The target is a penicillin-binding C-terminal domain-containing protein from a Candidatus Rokubacteria bacterium, and the sequence here may be just one domain of it.

Target sequence: MGTVSPLDRDRARARLAPERQPRPSRLTVTIEQAETLIRLRVNGARTPTRLYLYVDGDLADMWVDVEASYDASNGRLAPGRHAVTARAVDALGRWAGASTIVER

Starting minibinder, 74 residues: SSTNIVIEMISIEKGTIKAILKLGKKEFVVSAPLSDKKKFRRKLVKIAKKNGGDPEDAGILADNKFDIFKEEAQ

The site lies mostly on the target's beta strands. The binder's first strand pairs with one of them, its I7 and M9 making backbone hydrogen bonds to target S99 and G97. Its second helix lays L61, I68 and F69 across the sheet, between salt bridges from D57 to target R81 and from E72 to target R87. All structures and outcomes here are computed, not measured. Mutations are always in the binder, and the starting design is the first running best.

Step 1. What does M9L do in the pairing strand?

Result: The design ranks about the same and is not kept. Leucine retains the backbone hydrogen bond to target G97 and still rests on target W95, but methionine's packing against G97 is lost and the pose shifts.

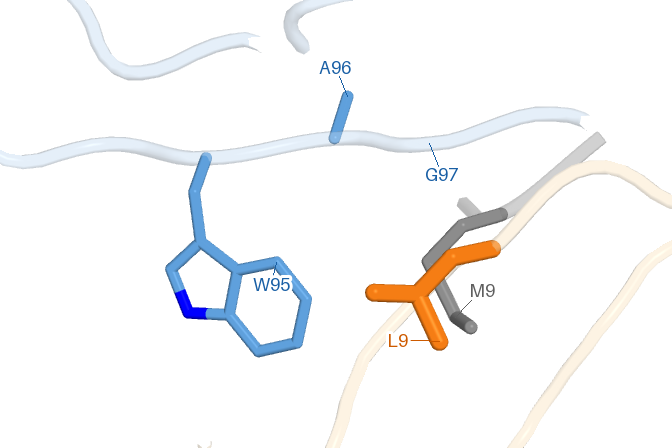
M9L beside target W95, A96 and G97, with the old side chain gray, the new one orange and the target's residues blue. The close-ups each come from a single predicted structure, whose polar contacts are dashed; the text goes by what most predictions agree on, which may be fewer bonds.

Step 2. What if D57E lengthens an acidic side chain in the second helix?

Result: The ranking is about level, so D57 stays. Glutamate preserves the salt bridge to target R81 and the contact with target I101. It also packs against R81, which gains a salt bridge from binder D54, but these additions bring no evident benefit.

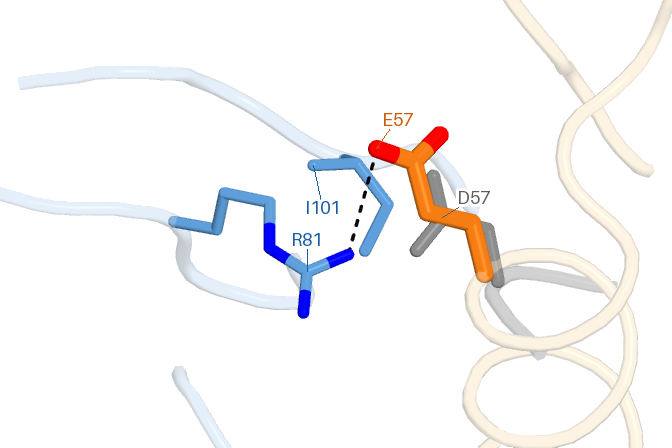
D57E with target R81 and I101.

Step 3. How does V6T/E8K/K14N/T16I fare?

Result: It ranks far worse, and the binder cannot be placed reliably. V6 and E8 only grazed the target from the pairing strand, while K14 and T16 had no steady contact. Added polarity at position 6 or reversed charge at 8 might unsettle that strand, but neither is tested alone.

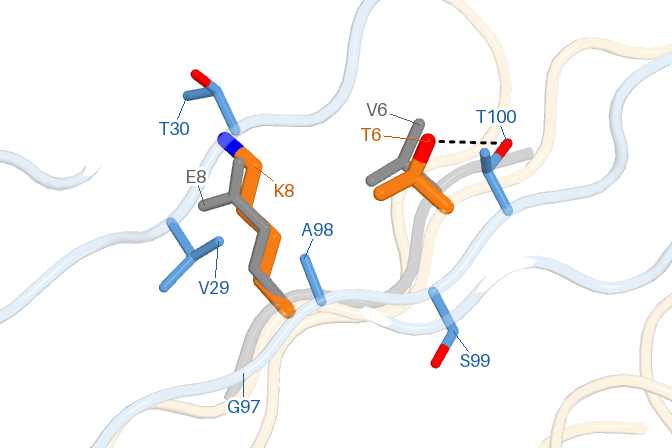
V6T and E8K near target V29, T30 and G97 through T100.

Step 4. What comes of I5V/E13P/F69M/E72G?

Result: This combination ranks worse. M69 still touches target R87 and W95 but loses phenylalanine's contacts with T85 and G97, and G72 gives up the salt bridge to R87. V5 keeps the backbone hydrogen bond to target T100 and position 13 stays out of contact, so the helix mutations are the likelier cause.

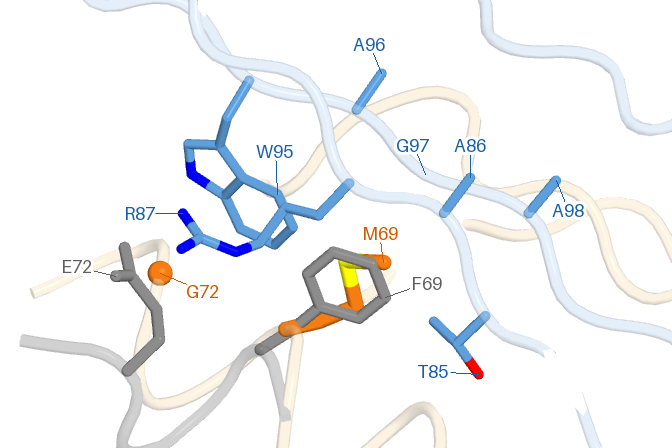
F69M and E72G with target T85, R87, W95 and G97.

Step 5. Does A73N/Q74L, at the binder's C-terminus, make a difference?

Result: The ranking hardly moves, and the pair is set aside. Neither position touches the target steadily, before or after. Elsewhere, binder N64 meets target A83 and binder E72 forms a hydrogen bond to target Y54, to little effect.

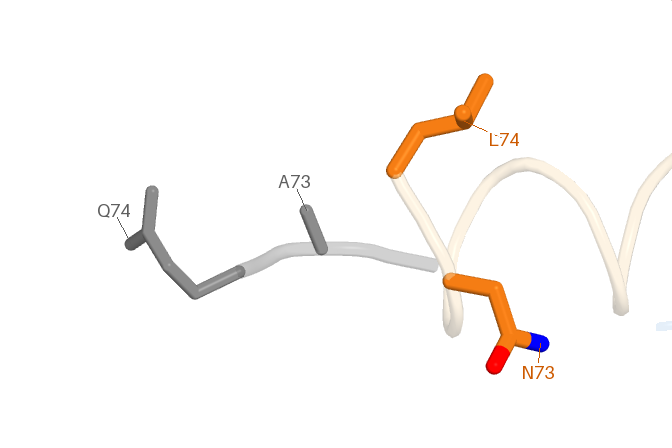
A73N/Q74L, with the old binder laid onto the new pose and no target residue near enough to draw.

Step 6. What happens with M9Q/G15N/L61M/F69T?

Result: The design ranks far worse, with no dependable pose. L61 covered target A83, S99, T100 and I101, while M9 and F69 both lay against target W95 and G97. Polar replacements at 9 and 69 probably erode that hydrophobic cover, though the methionine or the loss of a loop glycine could contribute.

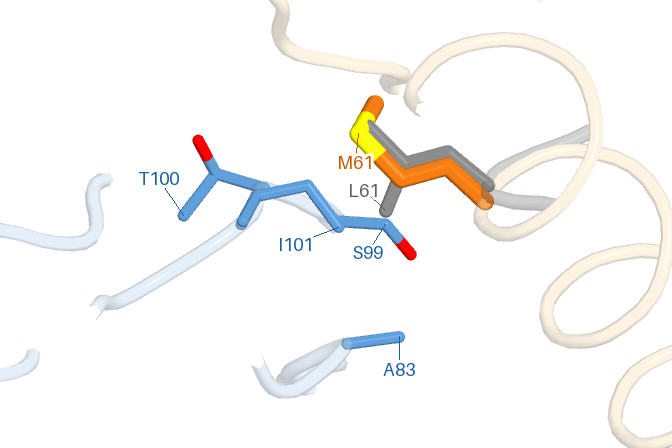
L61M with target A83, S99, T100 and I101.

Step 7. How does the pairing strand take V6L alone?

Result: It ranks worse, and its placement becomes uncertain. V6 only brushed target S99 and T100, so the contacts do not explain this. One possibility is that beta-branched valine holds the strand's shape better than leucine.

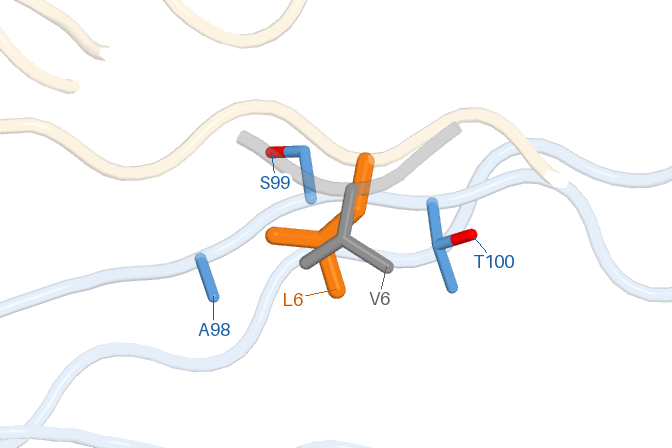
V6L beside target A98, S99 and T100.

Step 8. What does N64E bring to the second helix?

Result: The design ranks about even with the running best, and N64 remains. Asparagine scarcely reached target A83 and T85. Glutamate packs against target G57 and A83 and forms hydrogen bonds to the G57 backbone and T85. The cost of partly burying a charge may offset these gains.

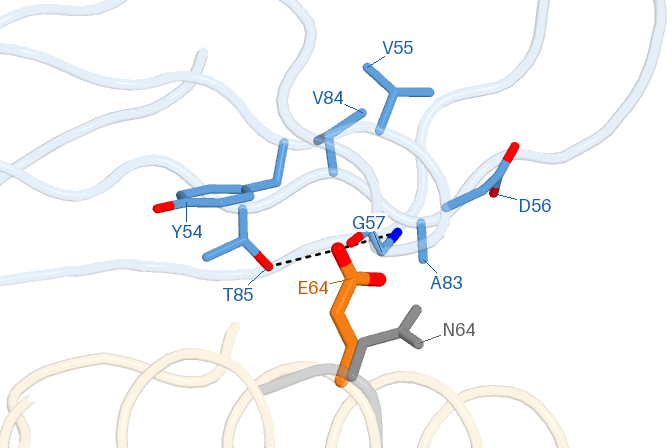
N64E near target G57, A83 and T85, with the old binder laid onto the new pose.

Step 9. Where does E8D/I12V/E13T/E71D leave the design?

Result: It ranks worse and lacks a trustworthy pose. I12 leaned on target W95, E8 skimmed target V29, G97 and A98, and the other two made no lasting contact. Aspartate's poor fit to strands or valine's shorter reach could be responsible.

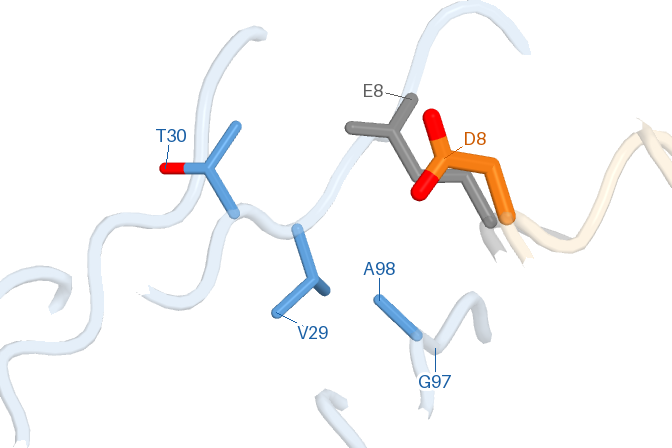
E8D with target V29, T30, G97 and A98.

Step 10. What about I5W/I7G/I12T/E13M, in and around the pairing strand?

Result: This set ranks far worse, and no convincing complex emerges. I5 and I7 made backbone hydrogen bonds to target T100 and S99, and I12 touched target W95. Glycine can make the same backbone bonds, but its flexibility may loosen the strand. The other mutations may share the blame.

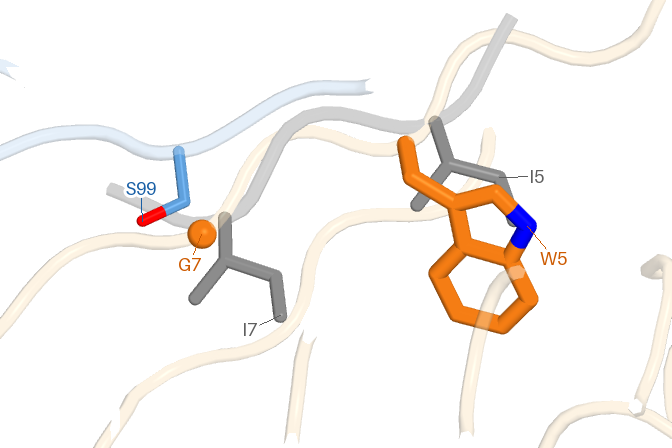
I7G and I5W near target S99.

Step 11. How do the loop mutations N4F/E13R play out?

Result: The pair ranks worse, leaving the pose unresolved. N4 had only a glancing contact with target T100 and E13 had no steady one, so the old contacts offer no clear explanation.

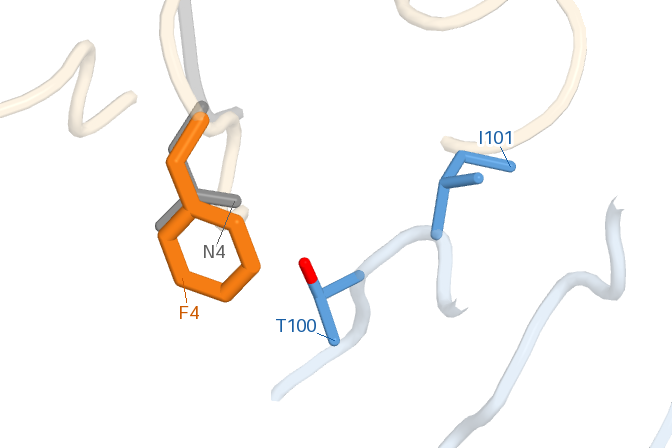
N4F beside target T100 and I101.

Step 12. What follows from I5T/D57E/F69Y/Q74D?

Result: The design ranks worse and cannot be docked with confidence. D57E was neutral alone, which points toward the others. Tyrosine adds a hydroxyl where F69 fitted among target T85, R87, W95 and G97, a possible mismatch, but its effect cannot be separated from those of I5T and Q74D.

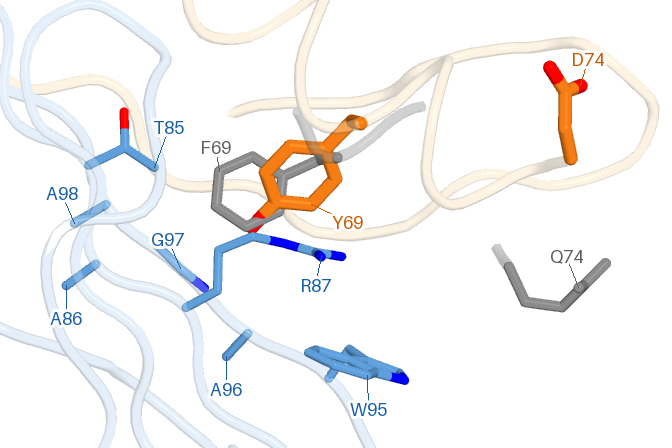
F69Y and Q74D with target T85, R87, W95 and G97.

Step 13. What does S11P/I12F do to the loop after the pairing strand?

Result: It ranks better and becomes the running best. P11 takes over the contact with target W95, which serine did not make, while F12 has no steady contact. Binder I10 now meets target R26, and binder E72 reaches W95. Proline may stiffen the loop and set its ring against the tryptophan, though the credit belongs to the pair.

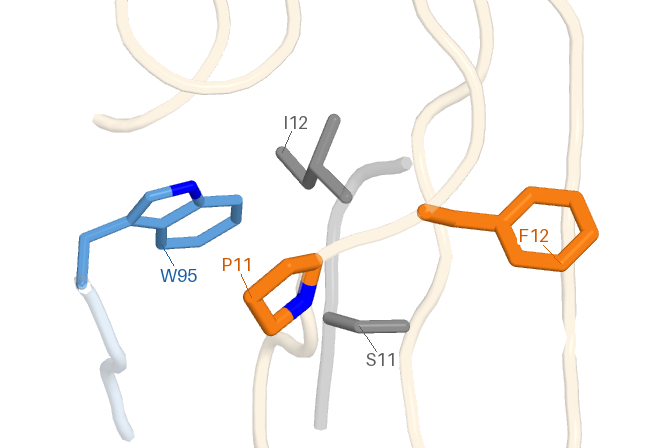
S11P and I12F with target W95.

Step 14. On this new background, how does I5F/I10R fare?

Result: The design ranks worse. F5 loses the backbone hydrogen bond to target T100, and R10 no longer packs against target R26, perhaps because like charges repel. A new contact between binder N64 and target A83 does not make up the difference.

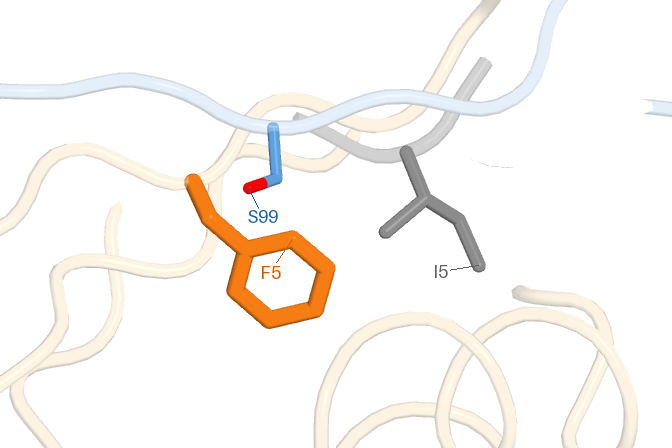
I5F near target S99, with the old binder laid onto the new pose.

Step 15. What if E72W puts an aromatic ring near the end of the second helix?

Result: It ranks worse. Tryptophan lies against target R87 and W95 but cannot replace glutamate's salt bridge to R87, and binder I10 loses target R26. Charge appears to matter more than bulk here.

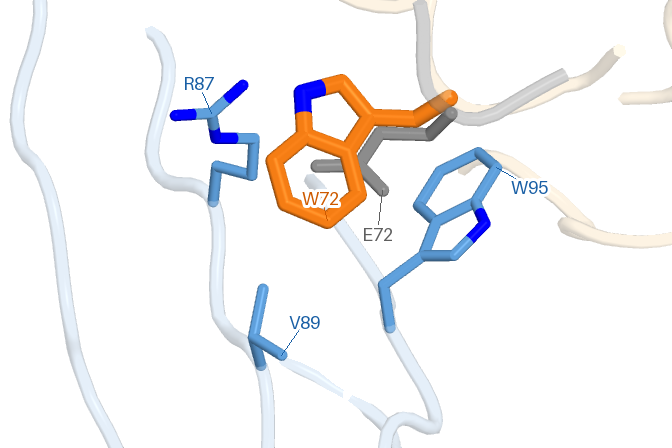
E72W with target R87, V89 and W95.

Step 16. What is the effect of I5T/E8K/I68V/F69Y?

Result: The design ranks far worse, without a reliable pose. In the running best, E8 forms a salt bridge with target R26, which lysine would be expected to repel. Valine shortens a side chain that reached target Y54 and T85, and I5T/F69Y recurs from step 12. Any of these may contribute.

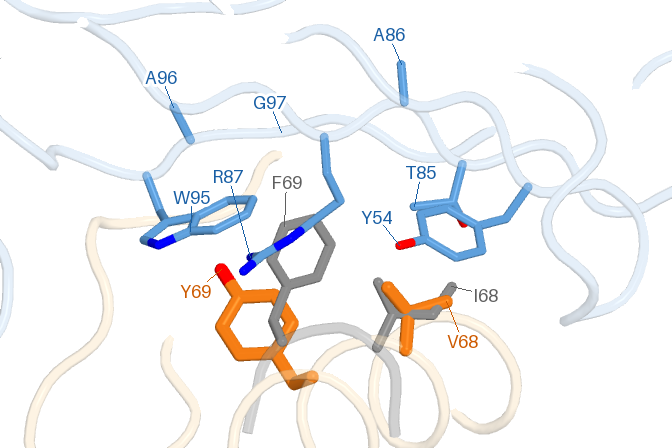
F69Y and I68V with target Y54, T85, R87 and W95.

Step 17. Does S1V, at the binder's N-terminus, make a difference?

Result: It ranks better and is carried forward. Neither residue touches the target steadily, so there is no direct explanation. Farther off, binder N64 meets target G57 and binder K65 gains packing and a hydrogen bond with target T85, while M9 slips off target W95.

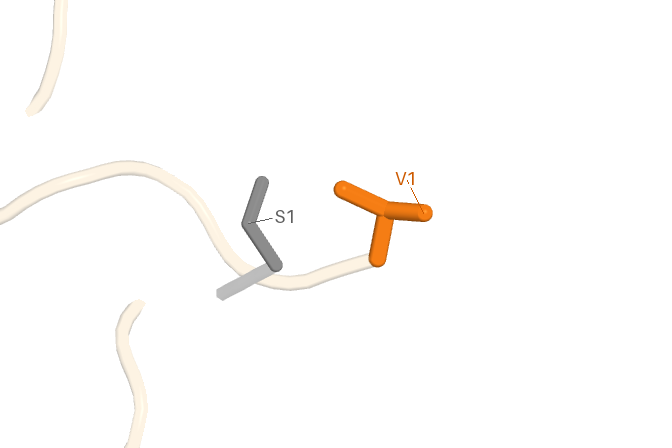
S1V, with the old binder laid onto the new pose and no target residue near enough to draw.

Step 18. What comes of V6I/M9F/I10V/K65A?

Result: This set ranks better and is kept. F9 restores packing on target W95 while preserving the contact and backbone hydrogen bond with target G97. I6 still only grazes the target, V10 gives up packing on target R26, and A65 loses lysine's hydrogen bonds to target T85 and S99. The aromatic contact is a plausible source of the gain, but no mutation is isolated.

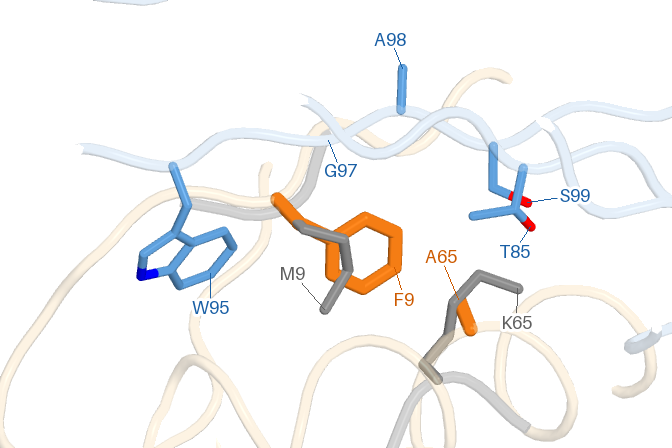
M9F and K65A with target T85, W95, G97 and S99.

The overall best design carries S1V/V6I/M9F/I10V/S11P/I12F/K65A. It ranks far better than the start, and its interface is predicted with confidence.

Final sequence: VSTNIIIEFVPFEKGTIKAILKLGKKEFVVSAPLSDKKKFRRKLVKIAKKNGGDPEDAGILADNAFDIFKEEAQ

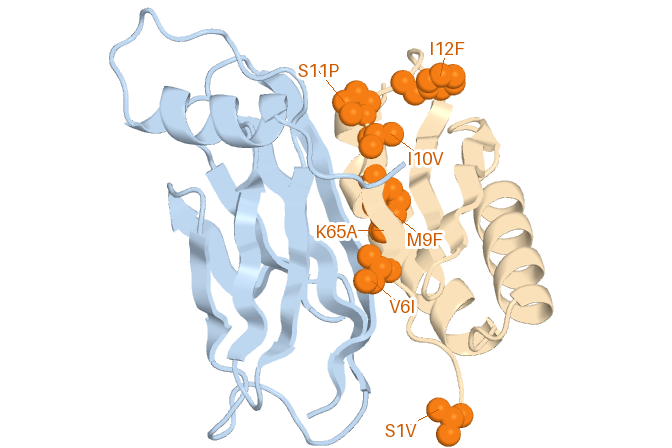
The whole final complex, with the target pale blue, the binder pale orange and side chains that differ from the start as orange spheres.

The predictions favor a binder that pairs with the target's strand, through backbone hydrogen bonds from positions 5, 7 and 9 to target T100, S99 and G97. Hydrophobic, beta-branched valine or isoleucine appears to suit position 6, and the best design covers target W95 with F9 and P11.

Along the helix, they favor hydrophobic side chains between two acidic ones. L61 lies over target A83 and I101, I68 against target Y54 and T85, and F69 among target T85, R87, W95 and G97. Either aspartate or glutamate at 57 pairs with target R81, and glutamate at 72 pairs with target R87. Extra hydrogen bonds from 64 and 65 seem dispensable.

The clearest things to avoid are leucine at 6 and tryptophan at 72, each of which ranks worse on its own. Glycine at 7, lysine at 8 and replacements for I5 or F69 also look unfavorable, though that evidence comes only from combined mutations.